Researcher: The target is rat extracellular superoxide dismutase [Cu-Zn].

Target sequence: SVTWTMSDTGESGVDLADRLDLVEKIGDTHSKDLEIWMELGKQREADAREMHAVCRVQPSAMLPPDQPQITGLVLFRQLGPSSRLEASFNLEGFPAEQNTSNHAIHVHEFGDLSQGCESTGPHYNPLGVPHPQHPGDFGNFVVRDGRLWKHRMGLATSLAGPHSILGRAVVVHAGEDDLGKGGNQASVQNGNAGRRLACCVVGTSNSEAWESQTKERKKRRRESECKTT

Starting binder sequence: NRLISGIEAFLRYLERIEALPPAEREAQEGQYPSFFEKNGLPARHMRRIVRKNRRRARRFGVSVSQALLVFFRVVLRDLKQ

Modeller: All structures and outcomes here come from computed predictions of the binding interface, not from measurements.

Researcher: The first step makes two binder mutations, N1D in the opening loop and H45L in helix 3. What happens?

Modeller: The starting binder has no reliable placement on the target, so neither old residue has known partners. The mutant ranks just as low and is dropped. Its placement is also uncertain, leaving no contacts to interpret.

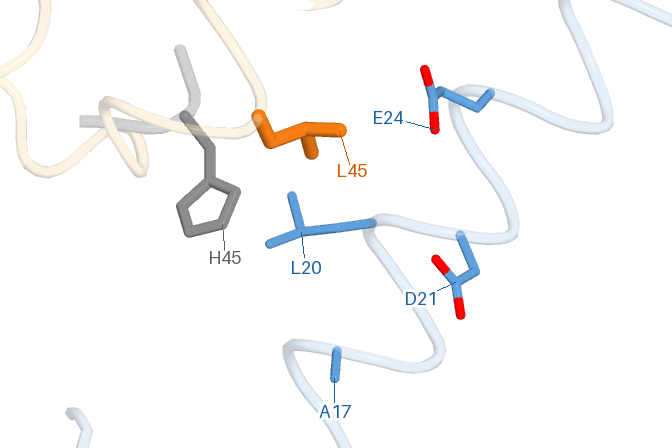
Binder mutation H45L with target A17, L20, D21 and E24, showing the old side chain in gray, the new one in orange and target residues in blue. Only one of the repeated predictions is pictured each time, with dashes for its possible hydrogen bonds; only those that persist from model to model count as bonds in the text.

Researcher: What about D78E, which lengthens an acidic side chain in helix 4?

Modeller: No contacts can be assigned to D78. The ranking hardly moves, so the starting design stays. The model still cannot settle where the binder sits.

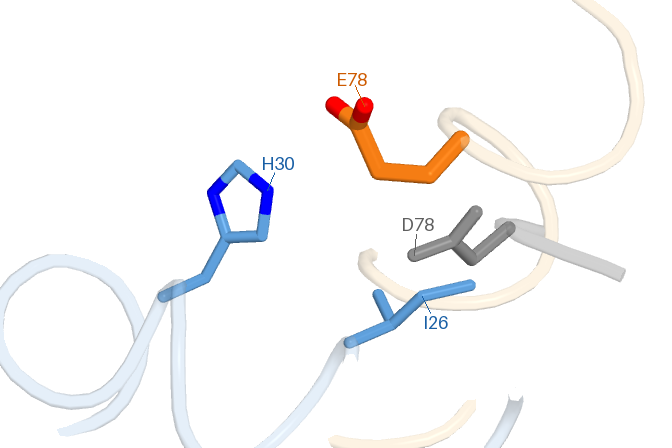
Binder mutation D78E with target I26 and H30.

Researcher: And V70I, in the same helix?

Modeller: The partners of V70 are likewise unknown. This mutant ranks slightly higher and becomes the best design so far. Isoleucine adds a little nonpolar surface, but the placement remains too uncertain for contacts to explain the gain.

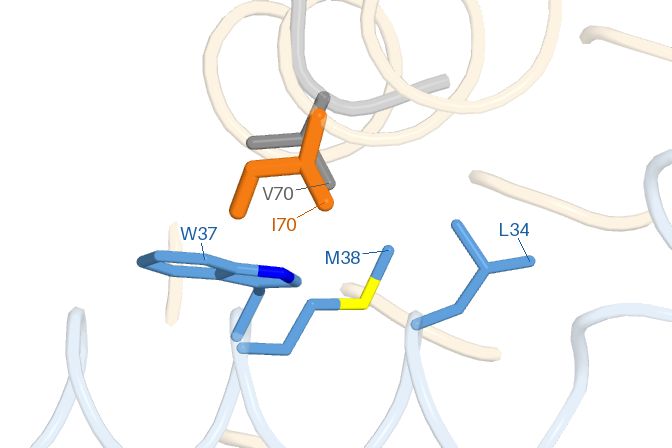
Binder mutation V70I with target L34, W37 and M38.

Researcher: Keeping I70, what do F71M and D78Y do in helix 4?

Modeller: Neither old residue has dependable contacts. The pair is computed to be unfavorable and is discarded. One position loses an aromatic ring and the other trades its charge for one, but with both changing in an unresolved complex, neither can be blamed alone.

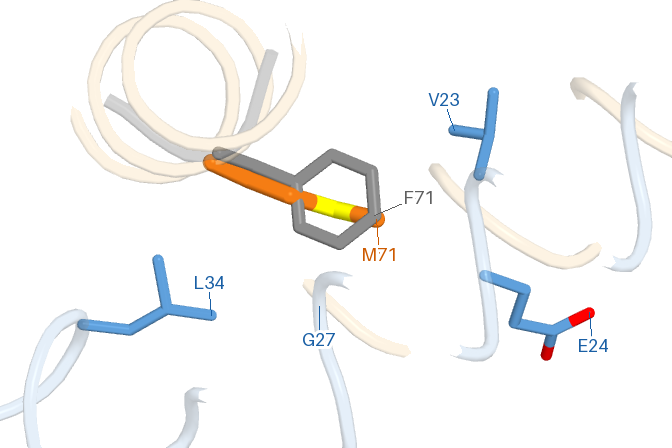
Binder mutation F71M with target V23, E24, G27 and L34.

Researcher: How does D78E fare with I70 present?

Modeller: D78 still has no identifiable partner. The result is about level, and the mutation is not kept. The longer side chain again leaves the binder's position unresolved.

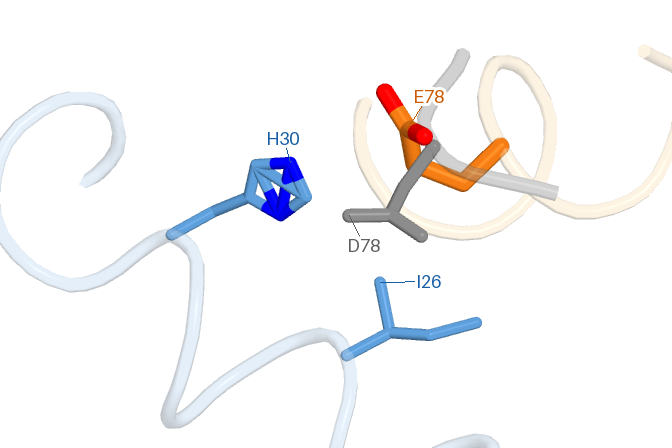
Binder mutation D78E beside target I26 and H30.

Researcher: Next is N1D by itself, turning an amide into an acid.

Modeller: N1 has no trustworthy contacts to compare. The mutant is a better predicted binder and becomes the best design so far. It now has a defined placement, in which binder D1 forms a salt bridge with target R19, though it also lies near the like charge of target E11. The attraction plausibly outweighs the repulsion. N1D brought no gain in the first step, with L45 and V70 in the binder, so its value seems to depend on context.

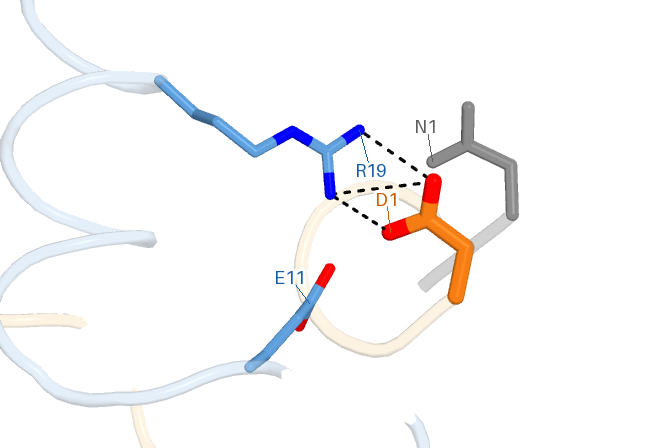
Binder mutation N1D with target E11 and R19.

Researcher: With D1 in place, what does the reversal I70V do?

Modeller: Binder I70 rests against a hydrophobic patch of target L34, W37 and M38. Shortening it is expected to hurt, so I70 stays. Valine reaches the same residues, but the bridge from binder D1 to target R19 disappears, while binder R2 gains a hydrogen bond to target S12 and binder A23 meets target A156. In this background, the extra methyl group may help seat the binder so that the distant bridge can form.

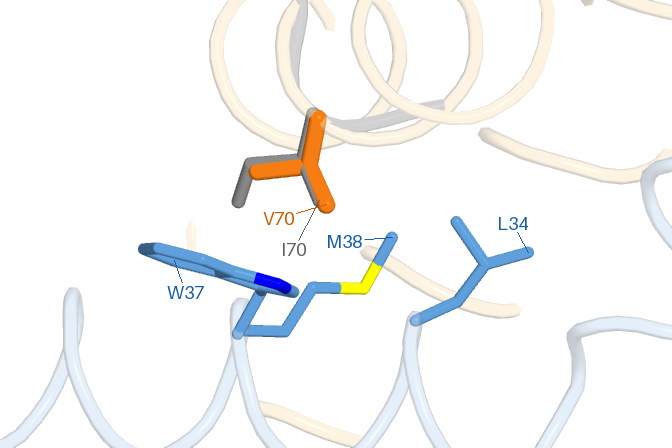
Binder mutation I70V with target L34, W37 and M38, the old binder laid onto the new pose.

Researcher: What about I49A in helix 3?

Modeller: Binder I49 lies against target E24. The alanine version ranks lower and is dropped. It can no longer be placed with confidence, which suggests that isoleucine's bulk supports the interface or the binder's own fold. Even a charged residue like glutamate has methylene groups for a nonpolar neighbor to lean on.

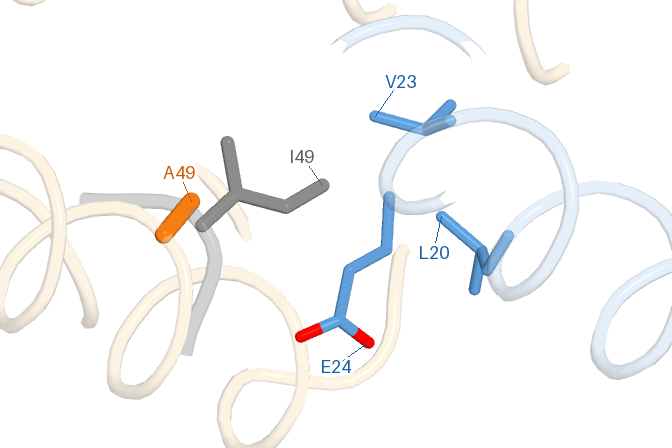
Binder mutation I49A with target L20, V23 and E24.

Researcher: And P42D, in the loop before helix 3?

Modeller: Binder P42 nestles against target L16 and L20. The mutation is computed to be unfavorable, and proline stays. Aspartate only grazes target L20, although binder R2 gains contact and a hydrogen bond with target S12, and binder L3 meets target V23. A carboxylate probably suits these leucines poorly, and the loop may also miss proline's rigidity.

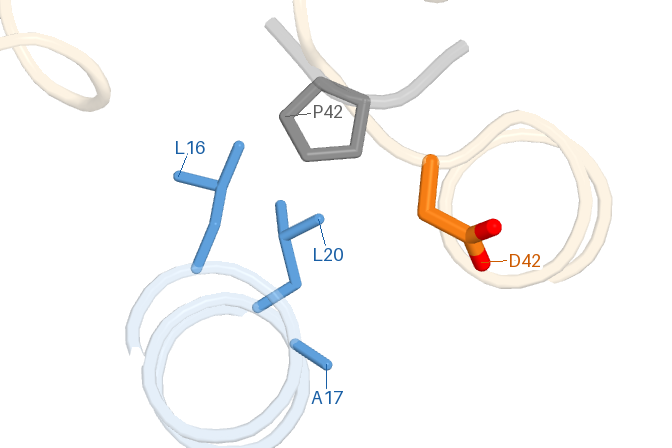
Binder mutation P42D with target L16, A17 and L20.

Researcher: The next step combines E18H in helix 1 with F60M in helix 3.

Modeller: Binder E18 has no lasting target contact, while F60 sits against target E35 and M38. Together the mutations are expected to help, and both enter the best design so far. H18 brushes target E45 and S82. M60 keeps phenylalanine's partners and adds a backbone hydrogen bond to target K42. Binder R56 also gains contact with target L34, and binder V62 with target M38. Flexible methionine may let this region settle closer, but neither mutation's share is isolated.

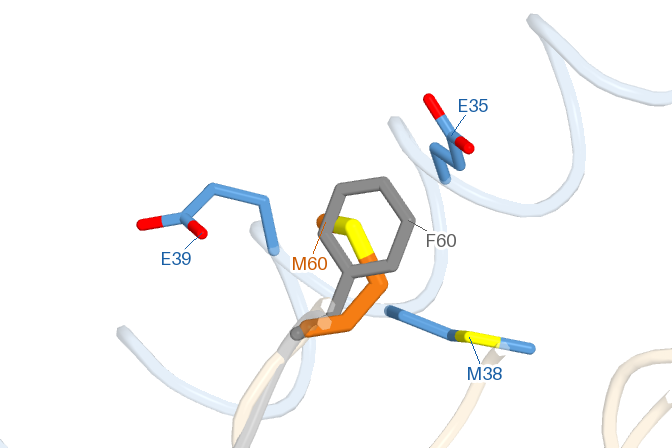
Binder mutation F60M with target E35, M38 and E39, the old binder laid onto the new pose.

Researcher: What of R2T and H18Q in helix 1, together with M46G in helix 3?

Modeller: Binder R2 touches target W4 and hydrogen-bonds to target S12, H18 lightly meets target E45 and S82, and M46 covers target L20. This variant is a poorer predicted binder and is set aside. T2 touches target W4 and makes a backbone hydrogen bond to it, but Q18 and G46 have no stable partners. The binder shifts: its L3 and I7 meet target W4, its L3 leaves target L20, and its P22 moves from target S82 to R49. Uncovering target L20 or putting glycine in a helix could be costly, though the three mutations cannot be separated.

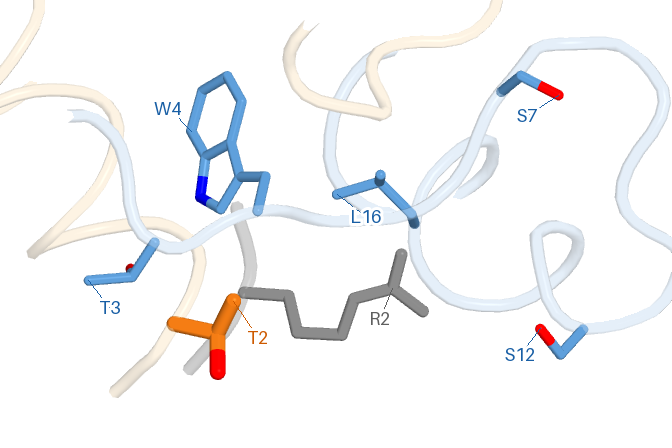
Binder mutation R2T with target T3, W4, S7, S12 and L16.

Researcher: R56D reverses a charge in helix 3. How does it do?

Modeller: Binder R56 lies along target L34 and M38. The mutation is probably unfavorable in the prediction and is not kept. Aspartate only skims target M38. Binder H18 gains a backbone hydrogen bond to target S82, but binder R48 and A67 lose their packing against target E24 and M38, respectively, and binder K52 loses its salt bridge to target D28. Arginine's long nonpolar stem may be what this patch needs.

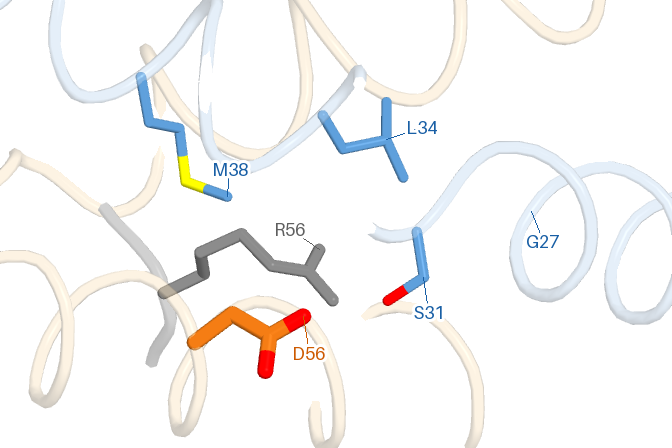
Binder mutation R56D with target G27, S31, L34 and M38.

Researcher: And E26Y in helix 2?

Modeller: Binder E26 forms a salt bridge with target R84. The mutant ranks about the same, so E26 stays. Tyrosine finds no consistent partner, and the binder shifts. Its R2 and Q66 hydrogen-bond to the backbones of target S12 and G41, respectively, its P42 meets target A17, and its P22 leaves target S82. Either the bridge matters little or the new contacts compensate.

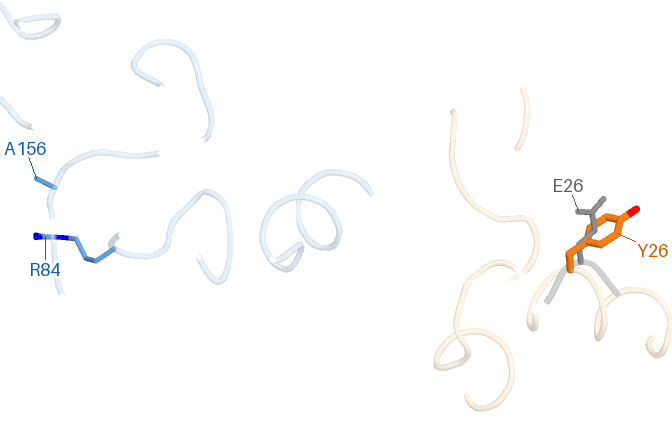
Binder mutation E26Y with target R84 and A156.

Researcher: What happens with H45R in helix 3 and R77P in helix 4?

Modeller: Binder H45 touches target A17 and L20 and hydrogen-bonds to target D21, while R77 has no regular partner. The pair is computed to be roughly neutral and is not carried forward. R45 keeps the packing, forms a salt bridge with target D21 and hydrogen-bonds to the backbone of target A17. Target R84 gains contact with binder E26 and a salt bridge with binder E29, but also nears the like charge of binder R25. Binder P22, M46 and R48 lose packing against target S82, L20 and E24, respectively. Gains and losses may cancel, and proline's strain on a helix could mask a benefit from arginine.

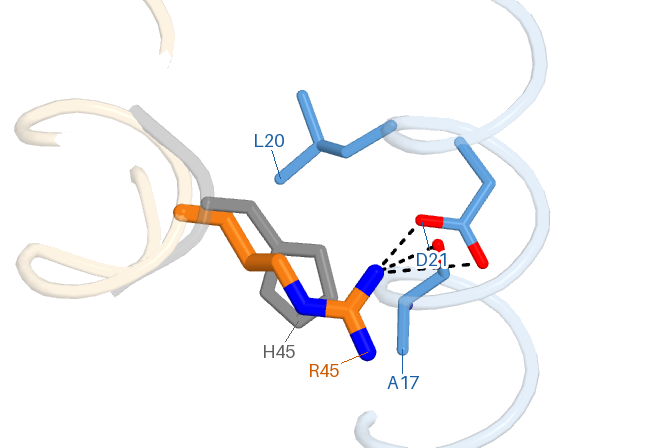
Binder mutation H45R with target A17, L20 and D21.

Researcher: How about N39E in helix 2?

Modeller: Binder N39 touches target W4 and hydrogen-bonds to its backbone. The ranking is essentially unchanged, and N39 stays. Glutamate holds no steady contact, and binder P22 and M46 leave target S82 and L20. However, binder R2 gains hydrogen bonds to target T9, and binder H18 a backbone hydrogen bond to target S82. The link from this position to the target's N-terminal stretch seems replaceable.

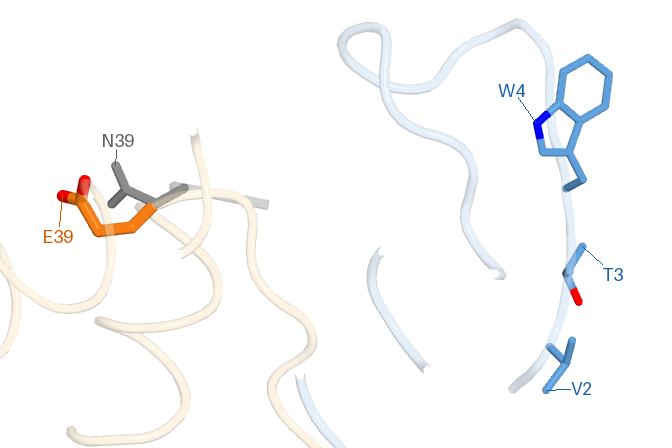
Binder mutation N39E with target V2, T3 and W4.

Researcher: What do Q66M, I70V and D78E do together in helix 4?

Modeller: Binder Q66 just reaches target G41, and I70 sits on target L34, W37 and M38. D78 touches target I26 and hydrogen-bonds to target H30. The combination ranks higher and becomes the best design so far. M66 now rests against target G41, V70 keeps the same patch, and E78 retains aspartate's contacts while also lying against target H30. Closer packing at both ends of the helix may explain the gain. Still, I70V alone was unfavorable and D78E alone neutral in earlier backgrounds, and Q66M is never isolated, so no single mutation earns the credit.

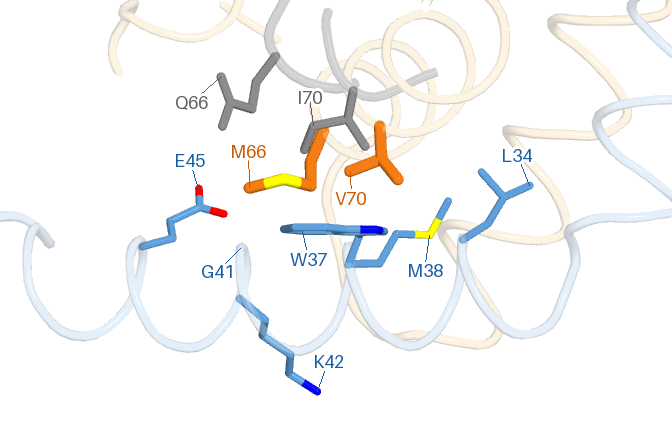
Binder mutations I70V and Q66M with target L34, W37, M38, G41, K42 and E45.

Researcher: Which design is best overall?

Modeller: That one, which carries N1D, E18H, F60M, Q66M and D78E, with position 70 back at valine. It ranks far higher than the start, and its predicted interface is moderately confident.

Final binder sequence: DRLISGIEAFLRYLERIHALPPAEREAQEGQYPSFFEKNGLPARHMRRIVRKNRRRARRMGVSVSMALLVFFRVVLRELKQ

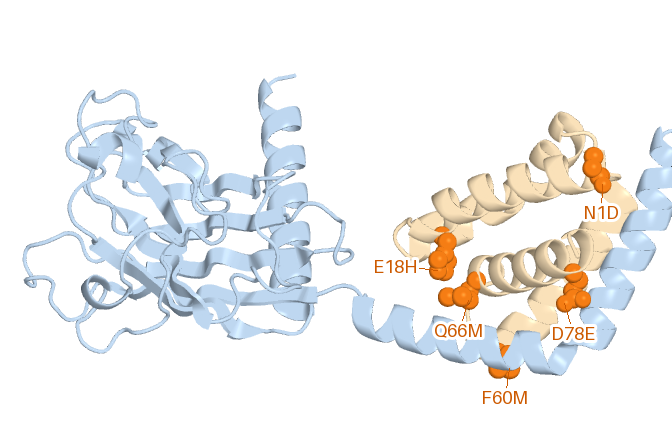
The whole final complex, with the target pale blue, the binder pale orange and side chains that differ from the start as orange spheres.

Researcher: So what does this target want from a binder?

Modeller: The predictions favor nonpolar cover along the target's helical surface. Binder L3, P42, H45 and M46 gather around target L20. Binder F71, V74, V75 and L79 follow the stretch from target V23 to L34, and binder R56, M60, V62, A67 and V70 surround target M38. The best design has flexible methionines at 60 and 66, and a branched hydrophobic residue at 70, where isoleucine beats valine when compared alone.

Around that core, the predictions favor complementary polar groups: binder D1 with target R19, binder R48 with target D21 and E24, binder K52 with target D28, binder R59 with target E35, and binder E78 hydrogen-bonded to target H30. Contacts from binder positions 26 and 39 appear dispensable. The predictions argue against trimming binder I49 to alanine, and against placing a short acidic side chain on the target's hydrophobic patches, as at binder position 42 and probably 56.